An antibody approaching this site on the ANTAR domain-containing protein from Mycobacterium faced a mixed chemical problem. Greasy helical side chains lay close to acidic ones, with histidines and stretches of loop in between. Covering nonpolar surface is usually favorable, but covering a charge or a backbone polar group strips away water that something must replace.

The target sequence was: MNCGEYSDARIFDVAKGVLIAKLGCSLDEALAELVRVAERHHVGVLALARALVYLASPALQHDRDDDAAQAAIAEFGELFSAHRHRVAGP

The starting antibody Fv was: VH: EVQLVQSGAEVKKPGASVKVSCKASGYTFIIASIHWVRQAPGQGLEWIGGIKPLYDRTFYRRKFQGRVTMTADTSTSTVYMELSSLRSEDTAVYYCAREGLTIPTLEYWGQGTLVTVSS VL: DVQVTQSPSSLSASVGDRVTITCRSSESVKNPGGTDKLSWYLHKPGKAPQLLIYEASNRASGVPDRFSGSGSGTDFTLTISSLQPEDFATYYCQQYKGYPYTFGQGTKVEIK

In silico complex, binder last:
Amino acid sequence: MNCGEYSDARIFDVAKGVLIAKLGCSLDEALAELVRVAERHHVGVLALARALVYLASPALQHDRDDDAAQAAIAEFGELFSAHRHRVAGP
Amino acid sequence: EVQLVQSGAEVKKPGASVKVSCKASGYTFIIASIHWVRQAPGQGLEWIGGIKPLYDRTFYRRKFQGRVTMTADTSTSTVYMELSSLRSEDTAVYYCAREGLTIPTLEYWGQGTLVTVSS
Amino acid sequence: DVQVTQSPSSLSASVGDRVTITCRSSESVKNPGGTDKLSWYLHKPGKAPQLLIYEASNRASGVPDRFSGSGSGTDFTLTISSLQPEDFATYYCQQYKGYPYTFGQGTKVEIK
Repeated sequence: MNCGEYSDARIFDVAKGVLIAKLGCSLDEALAELVRVAERHHVGVLALARALVYLASPALQHDRDDDAAQAAIAEFGELFSAHRHRVAGP
Repeated sequence: EVQLVQSGAEVKKPGASVKVSCKASGYTFIIASIHWVRQAPGQGLEWIGGIKPLYDRTFYRRKFQGRVTMTADTSTSTVYMELSSLRSEDTAVYYCAREGLTIPTLEYWGQGTLVTVSS
Repeated sequence: DVQVTQSPSSLSASVGDRVTITCRSSESVKNPGGTDKLSWYLHKPGKAPQLLIYEASNRASGVPDRFSGSGSGTDFTLTISSLQPEDFATYYCQQYKGYPYTFGQGTKVEIK
């Protein structure tokens, strides 16, 4: 695995925390949402969790080329600044 | 360490049912799908279907629809596959396999369960 | 359904030979993100299948570097650069772009 900043366990916990903060849901509900979205888009649940953390972290460079990144944008993109979805601008 | 441990071999008559268990350990049971794959003698691998335990959501290959039922018991971290109306061509080794958490291909496999259907 | 076809059905080779197995899918297994959802497995009698390659070209953990995968879209290749005695097995490609998951019919590699 080549994720330099976070272990799998930490990234998964951070992703759940992001959903709790944005959706106002329980920990179990955040877990269920990650699993549901991962199933819908046929991506690994940890890959989706990592993509969500990147989407939520405007200071990090996003890798937009994998399936999990596309799933995160499609399902969770509206939870973050509309800037993330706009065609090139500023 | 991820482990998938299956129930023992079964001998059945045509028309009967068989229920094979797959006990999972070493990961959070509800977050990954368990799939079932079989290999009949002299044949290749054949995907039967899968189950996502959190939702009890099942996906069956069309040829098994109506004959296969997959269930999950989260209290024991165990998945079951029941195949009914058995025929001699259902004789096979049945494997459970867990999809990967990063890549949804079949990463971890059980030891296999031989089901023999004979008159 | 996506059909997956392997070639050859069997082959005989000597230790040290380069072995090539091909896999063709009836439609593209590439997801919108640009990755090919194709895996290769090794299966020995009496053992469970073992994942070798995922996403067409990535080796699974612990898989020796003599195994490599290549190809894109509908045409894929598994290469064993220098065949070893422990590589006697049947090899399967499998698509996981969508359900039903489908396997190739298998390629039996015999050492002799």

Every structure and binding outcome here was computed, and nothing was measured. Numbering runs sequentially along each chain. Antibody residues carry a VH or VL label, and residues without one belong to the target. Each round was built on, and compared with, the best design so far, called the reference.

In the starting model, CDR-H1 and CDR-H2 lay against the helix bearing L31, V35 and E39, while the backbone of VH L101 hydrogen-bonded to that of V45 and L46. CDR-L3 gathered around H42, and CDR-L1 faced D67.

Round 1 changed K to R at VL position 37, in CDR-L1. After this mutation, the antibody was predicted to bind tighter. The lysine had formed a salt bridge with D67. Arginine kept it and added a hydrogen bond to the backbone of H42, probably because its broad guanidinium group can serve two partners at once. Elsewhere, VH K52 came into contact with V35. This became the reference.

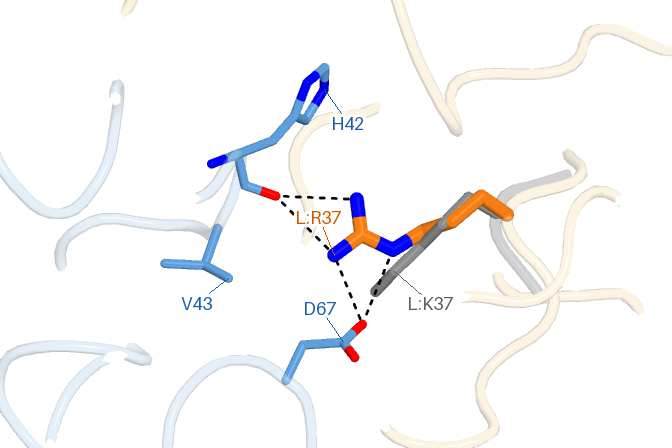
K to R at VL position 37, with the old side chain in gray, the new one in orange, and target residues H42, V43 and D67 in blue. Here and below, any dashes link polar atoms that lie close in one sampled model; a bond that most other predictions lack is treated as absent in the text.

Round 2 swapped T to N at VL position 35, and the antibody ended up with about the same predicted binding as the reference. Threonine had hydrogen-bonded to D67, whereas asparagine only grazed D66 and D67. That bond seemed dispensable, perhaps because D67 had other partners in CDR-L1. The threonine stayed.

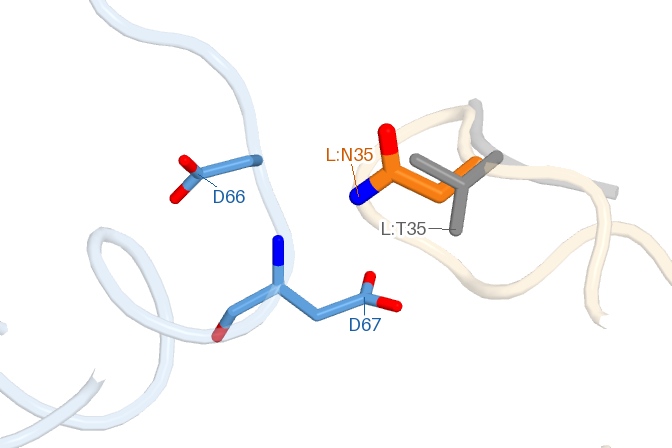
T to N at VL position 35, beside target D66 and D67.

Round 3 changed T to F at VH position 102, in CDR-H3. Once this was made, the modelled antibody gripped the target more tightly than the reference did. Threonine had only brushed G44, L46 and A47, but the phenyl ring rested against D8, L46, A47 and R50. The larger side chain apparently reached surface that had gone unused, and it was carried forward.

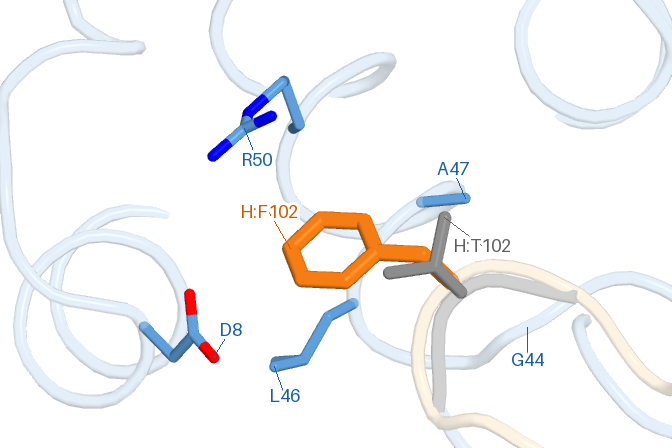
T to F at VH position 102, with target D8, L46, A47 and R50.

Round 4 paired Y to F at VH position 55 with E to D at VH position 107. Per the model, the pair probably boosted affinity. In CDR-H2, the tyrosine's hydrogen bond to the A32 backbone gave way to phenylalanine packing against V35 and R36, while VH L54 lost contact with A32. Neither acid at VH position 107 made lasting contact with the target. A plain ring may have suited this helical face, but neither mutation was tested alone. Both were kept.

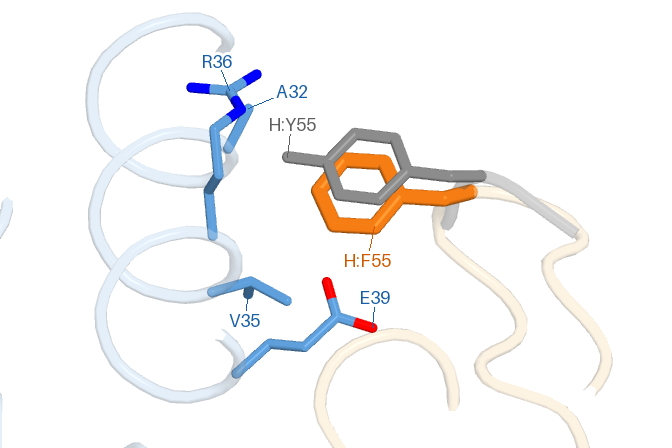
Y to F at VH position 55, with target A32, V35, R36 and E39.

Round 5 changed E to W at VH position 99, in CDR-H3. Afterward, the antibody was expected to bind far more loosely. Glutamate had hardly reached H42, while tryptophan lay against it and hydrogen-bonded to the V43 backbone. Contacts also appeared with A32 and A47. However, H42 lost its packing with VH P104 and its backbone-mediated hydrogen bonds with VL R37 and VL K97. Those trades did not clearly explain so large a drop. The reference stood.

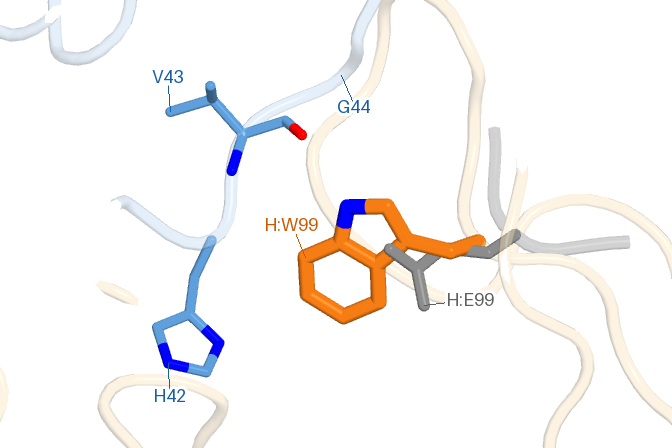
E to W at VH position 99, with target H42, V43 and G44.

Round 6 combined K to L at VH position 52 with the same E to W at VH position 99. With both swapped in, the antibody came out a stronger predicted binder. Leucine, in CDR-H2, touched V35 and E39 just as lysine had. Tryptophan made the same contacts as in round 5, with the same losses around H42.

The two rounds differed only by the leucine, so it made the difference when tryptophan was present. An uncharged side chain may have been easier to bury beside V35, although the contacts left the cause open. Both mutations entered the reference.

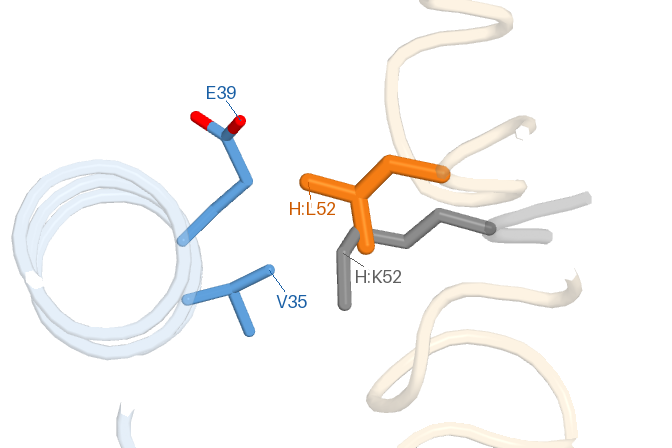
K to L at VH position 52, with target V35 and E39.

Round 7 changed Y to N at VL position 99, in CDR-L3. Once it was in place, the computed grip was far looser. Tyrosine had hydrogen-bonded to E39 while leaning on H42, and asparagine held on to neither. The antibody shifted on the target, losing contacts from VH F59 to E39, VH W99 to the V43 backbone and VL N31 to D67. The short amide probably could not span the same gap, and tyrosine was retained.

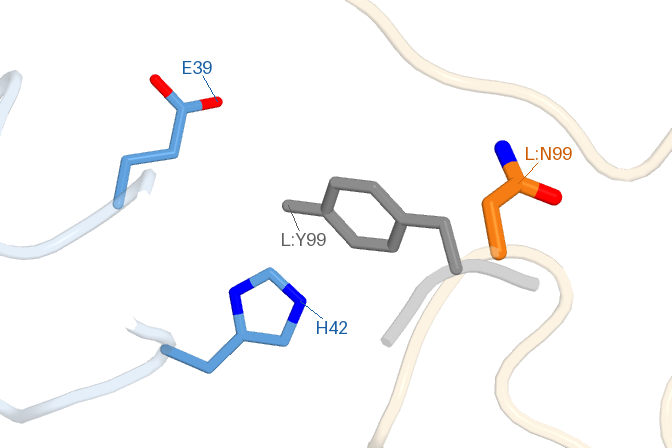
Y to N at VL position 99, with target E39 and H42.

Round 8 made two mutations, P to W at VH position 104 and R to N at VL position 37. According to the model, they lowered affinity sharply. The CDR-H3 proline had sat lightly by H42, V43 and G44, and the arginine had linked D67 with the backbone of H41. The variant could not be placed reliably on the target, so its contacts were unknown. Crowding by tryptophan and loss of the salt bridge were both plausible causes. Neither mutation was kept.

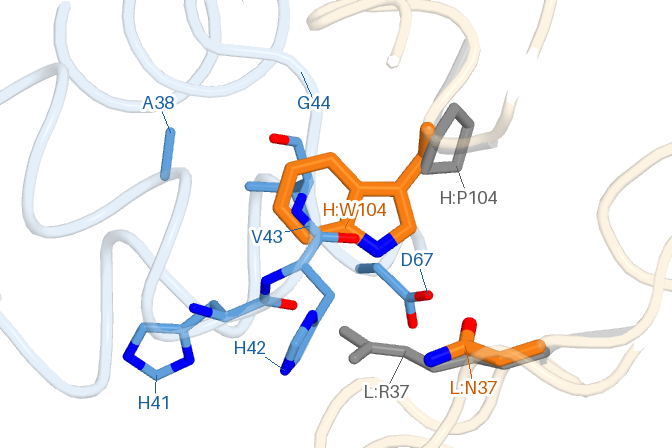
P to W at VH position 104 and R to N at VL position 37, overlaid on the earlier design's pose, with target H41, H42, V43, G44 and D67.

Round 9 changed F to D at VH position 102. After this mutation, the antibody was predicted to bind much as before. The ring's packing was replaced by a salt bridge with R50 and a hydrogen bond to the A47 backbone. Aspartate also sat near the like-charged D8, and VH I31 lost contact with F12. The gains and costs seemed to cancel, so phenylalanine remained.

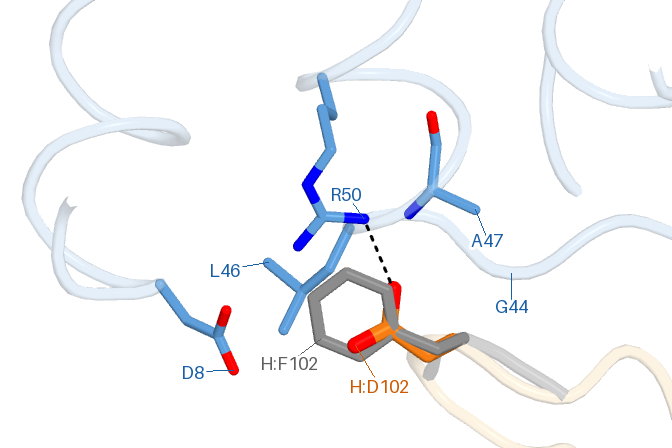
F to D at VH position 102, with target D8, L46, A47 and R50.

Round 10 swapped F to V at VH position 102 and Y to N at VL position 96, giving a stronger binder in the prediction. Valine kept only the packing against L46. In CDR-L3, asparagine skimmed H42 as lightly as tyrosine had. Meanwhile, VL R37 moved its hydrogen bond from the backbone of H41 to that of H42 and settled against that histidine. Smaller side chains may have allowed a better fit, though the credit could not be divided. Both were carried forward.

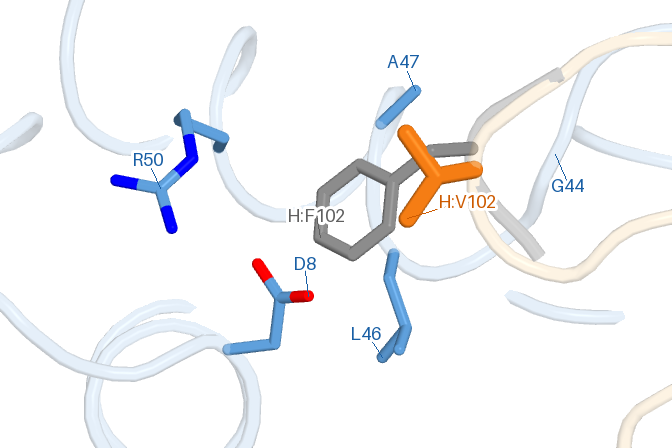
F to V at VH position 102, with target D8, L46, A47 and R50.

Round 11 changed K to R at VL position 97, in CDR-L3. With that done, the modelled antibody held on about as tightly as the reference. Both residues made only glancing contact with H42, so exchanging one positive charge for another presumably altered little. The lysine stayed.

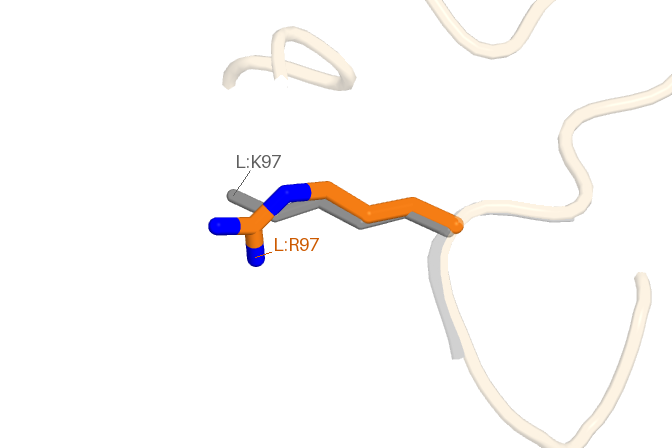
K to R at VL position 97, with no target residue near enough to be drawn.

Round 12 changed W to M at VH position 99. Per the model, this probably cost a great deal of affinity. Tryptophan had pressed against H42 and V43 and hydrogen-bonded to the V43 backbone. Methionine made no persistent contact, and new packing by VH P104 against those two residues did not compensate. In this background, the site appeared to need the indole's broad face, its NH donor or both. Tryptophan was retained.

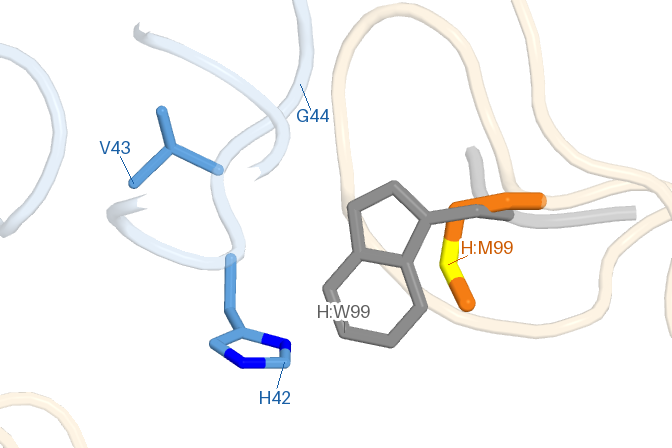
W to M at VH position 99, with target H42, V43 and G44.

Round 13 combined V to I at VH position 102 with G to E at VL position 33. After these mutations, the antibody was expected to bind more loosely. Isoleucine traded valine's packing on L46 for faint contacts. In CDR-L1, glycine had scarcely met D65 and Q70, whereas glutamate hydrogen-bonded to H41 and lay against Q70. It also brought negative charge near D67, which lost its packing with VL N31. Repulsion or a poorer CDR-H3 fit could have been responsible, and both mutations were dropped.

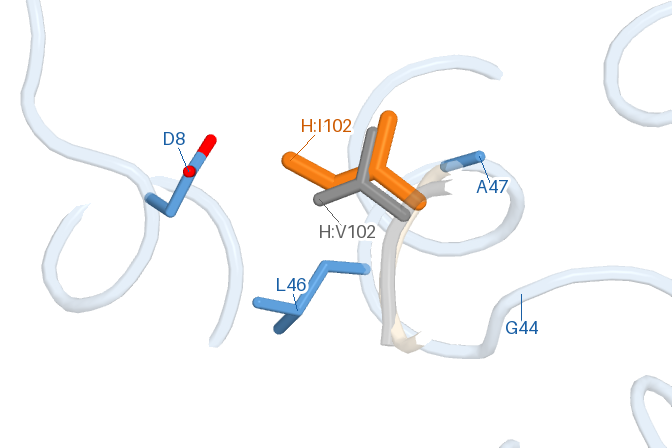
V to I at VH position 102, with target D8, G44, L46 and A47.

Round 14 swapped Y to E at VL position 99, leaving a much weaker predicted binder. The tyrosine's hydrogen bond to E39 and its contact with H42 disappeared, and a carboxylate now sat near the acidic E39. VH F59 also lost its packing on E39, as did VL Y101 on H42. Since neutral asparagine had fared badly too, losing the tyrosine was the likely common cause, with repulsion a possible extra cost. The reference was unchanged.

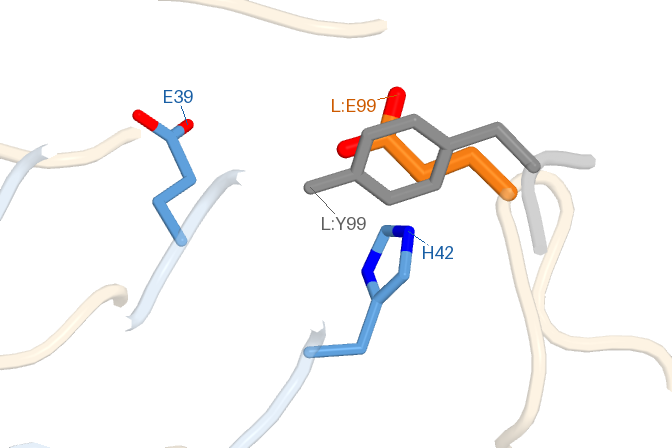
Y to E at VL position 99, with target E39 and H42.

Round 15 changed T to I at VL position 35 and R to N at VL position 37. Once both were made, the computed grip was looser than the reference's. Isoleucine rested on D66 and D67 but could not supply threonine's hydrogen bond. Asparagine hydrogen-bonded to D67, giving up arginine's salt bridge and its contacts with H42. Rounds 1 and 2 suggested that the arginine was the greater loss, though this pair could not establish it. Neither mutation was adopted.

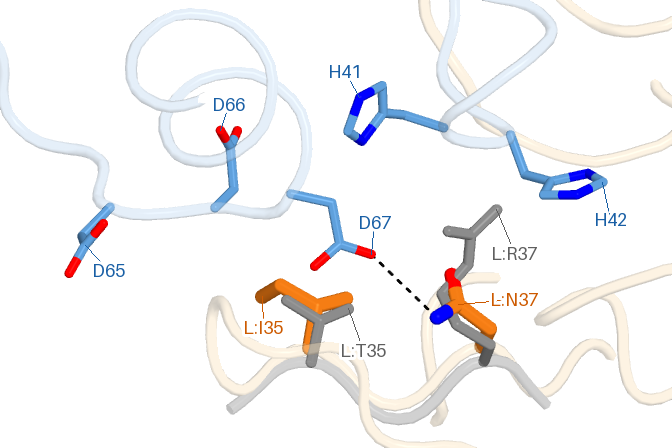
T to I at VL position 35 and R to N at VL position 37, with target H42, D66 and D67.

Round 16 paired R to Y at VH position 57 with Y to E at VL position 99. By the model's estimate, affinity fell steeply. In CDR-H2, tyrosine packed against E39 where arginine had formed a salt bridge, while the VL glutamate again placed a like charge nearby. E39 thus lost a positive partner and gained a negative neighbor, and contacts from VH F59, VH W99 and VL R37 also fell away. The glutamate alone had caused a large drop, so the VH tyrosine's own effect was unclear. Both were discarded.

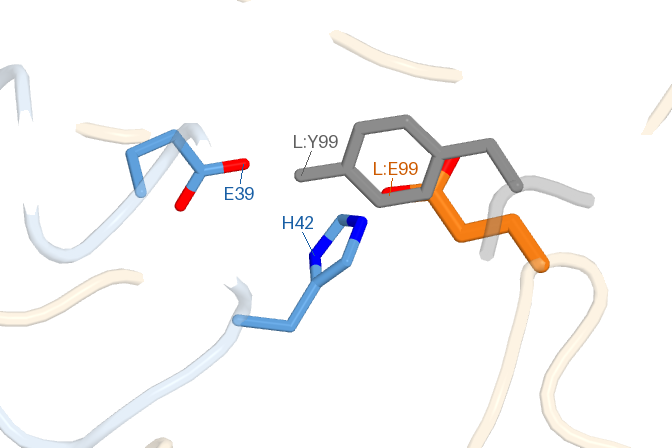
Y to E at VL position 99, shown beside target E39 and H42.

The best design overall was the one from round 10, with a confidently modelled interface and far stronger predicted binding than the start. Its new residues were L52, F55, W99, V102 and D107 in VH, and R37 and N96 in VL.

Its sequence was: VH: EVQLVQSGAEVKKPGASVKVSCKASGYTFIIASIHWVRQAPGQGLEWIGGILPLFDRTFYRRKFQGRVTMTADTSTSTVYMELSSLRSEDTAVYYCARWGLVIPTLDYWGQGTLVTVSS VL: DVQVTQSPSSLSASVGDRVTITCRSSESVKNPGGTDRLSWYLHKPGKAPQLLIYEASNRASGVPDRFSGSGSGTDFTLTISSLQPEDFATYYCQQNKGYPYTFGQGTKVEIK

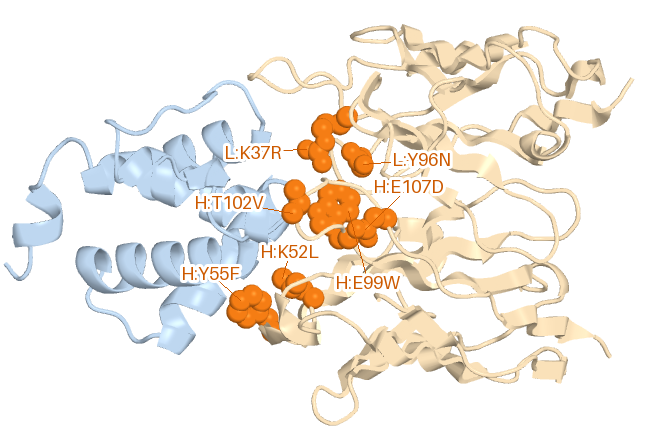
The whole final complex, with the target in pale blue, the antibody in pale orange, and side chains that differ from the start as orange spheres.

Taken together, the predictions favored nonpolar cover for the helical patch around A32 and V35, supplied by I31, L52, L54 and F55 of VH. Along the stretch from H42 to L46, they favored backbone pairing by VH L101 and a tryptophan at VH position 99, provided leucine occupied VH position 52. VH position 102 was more permissive, with phenylalanine, aspartate and valine all appearing in competitive designs.

At the acidic residues, the predictions favored long side chains that could engage two partners. Arginine at VL position 37 joined D67 to H42, and tyrosine at VL position 99 joined E39 to H42, with VH R57 supplying a countercharge for E39. The changes to avoid were shortening either bridging residue, adding negative charge beside E39 or D67, and introducing bulk near H42 without checking the rest of the interface.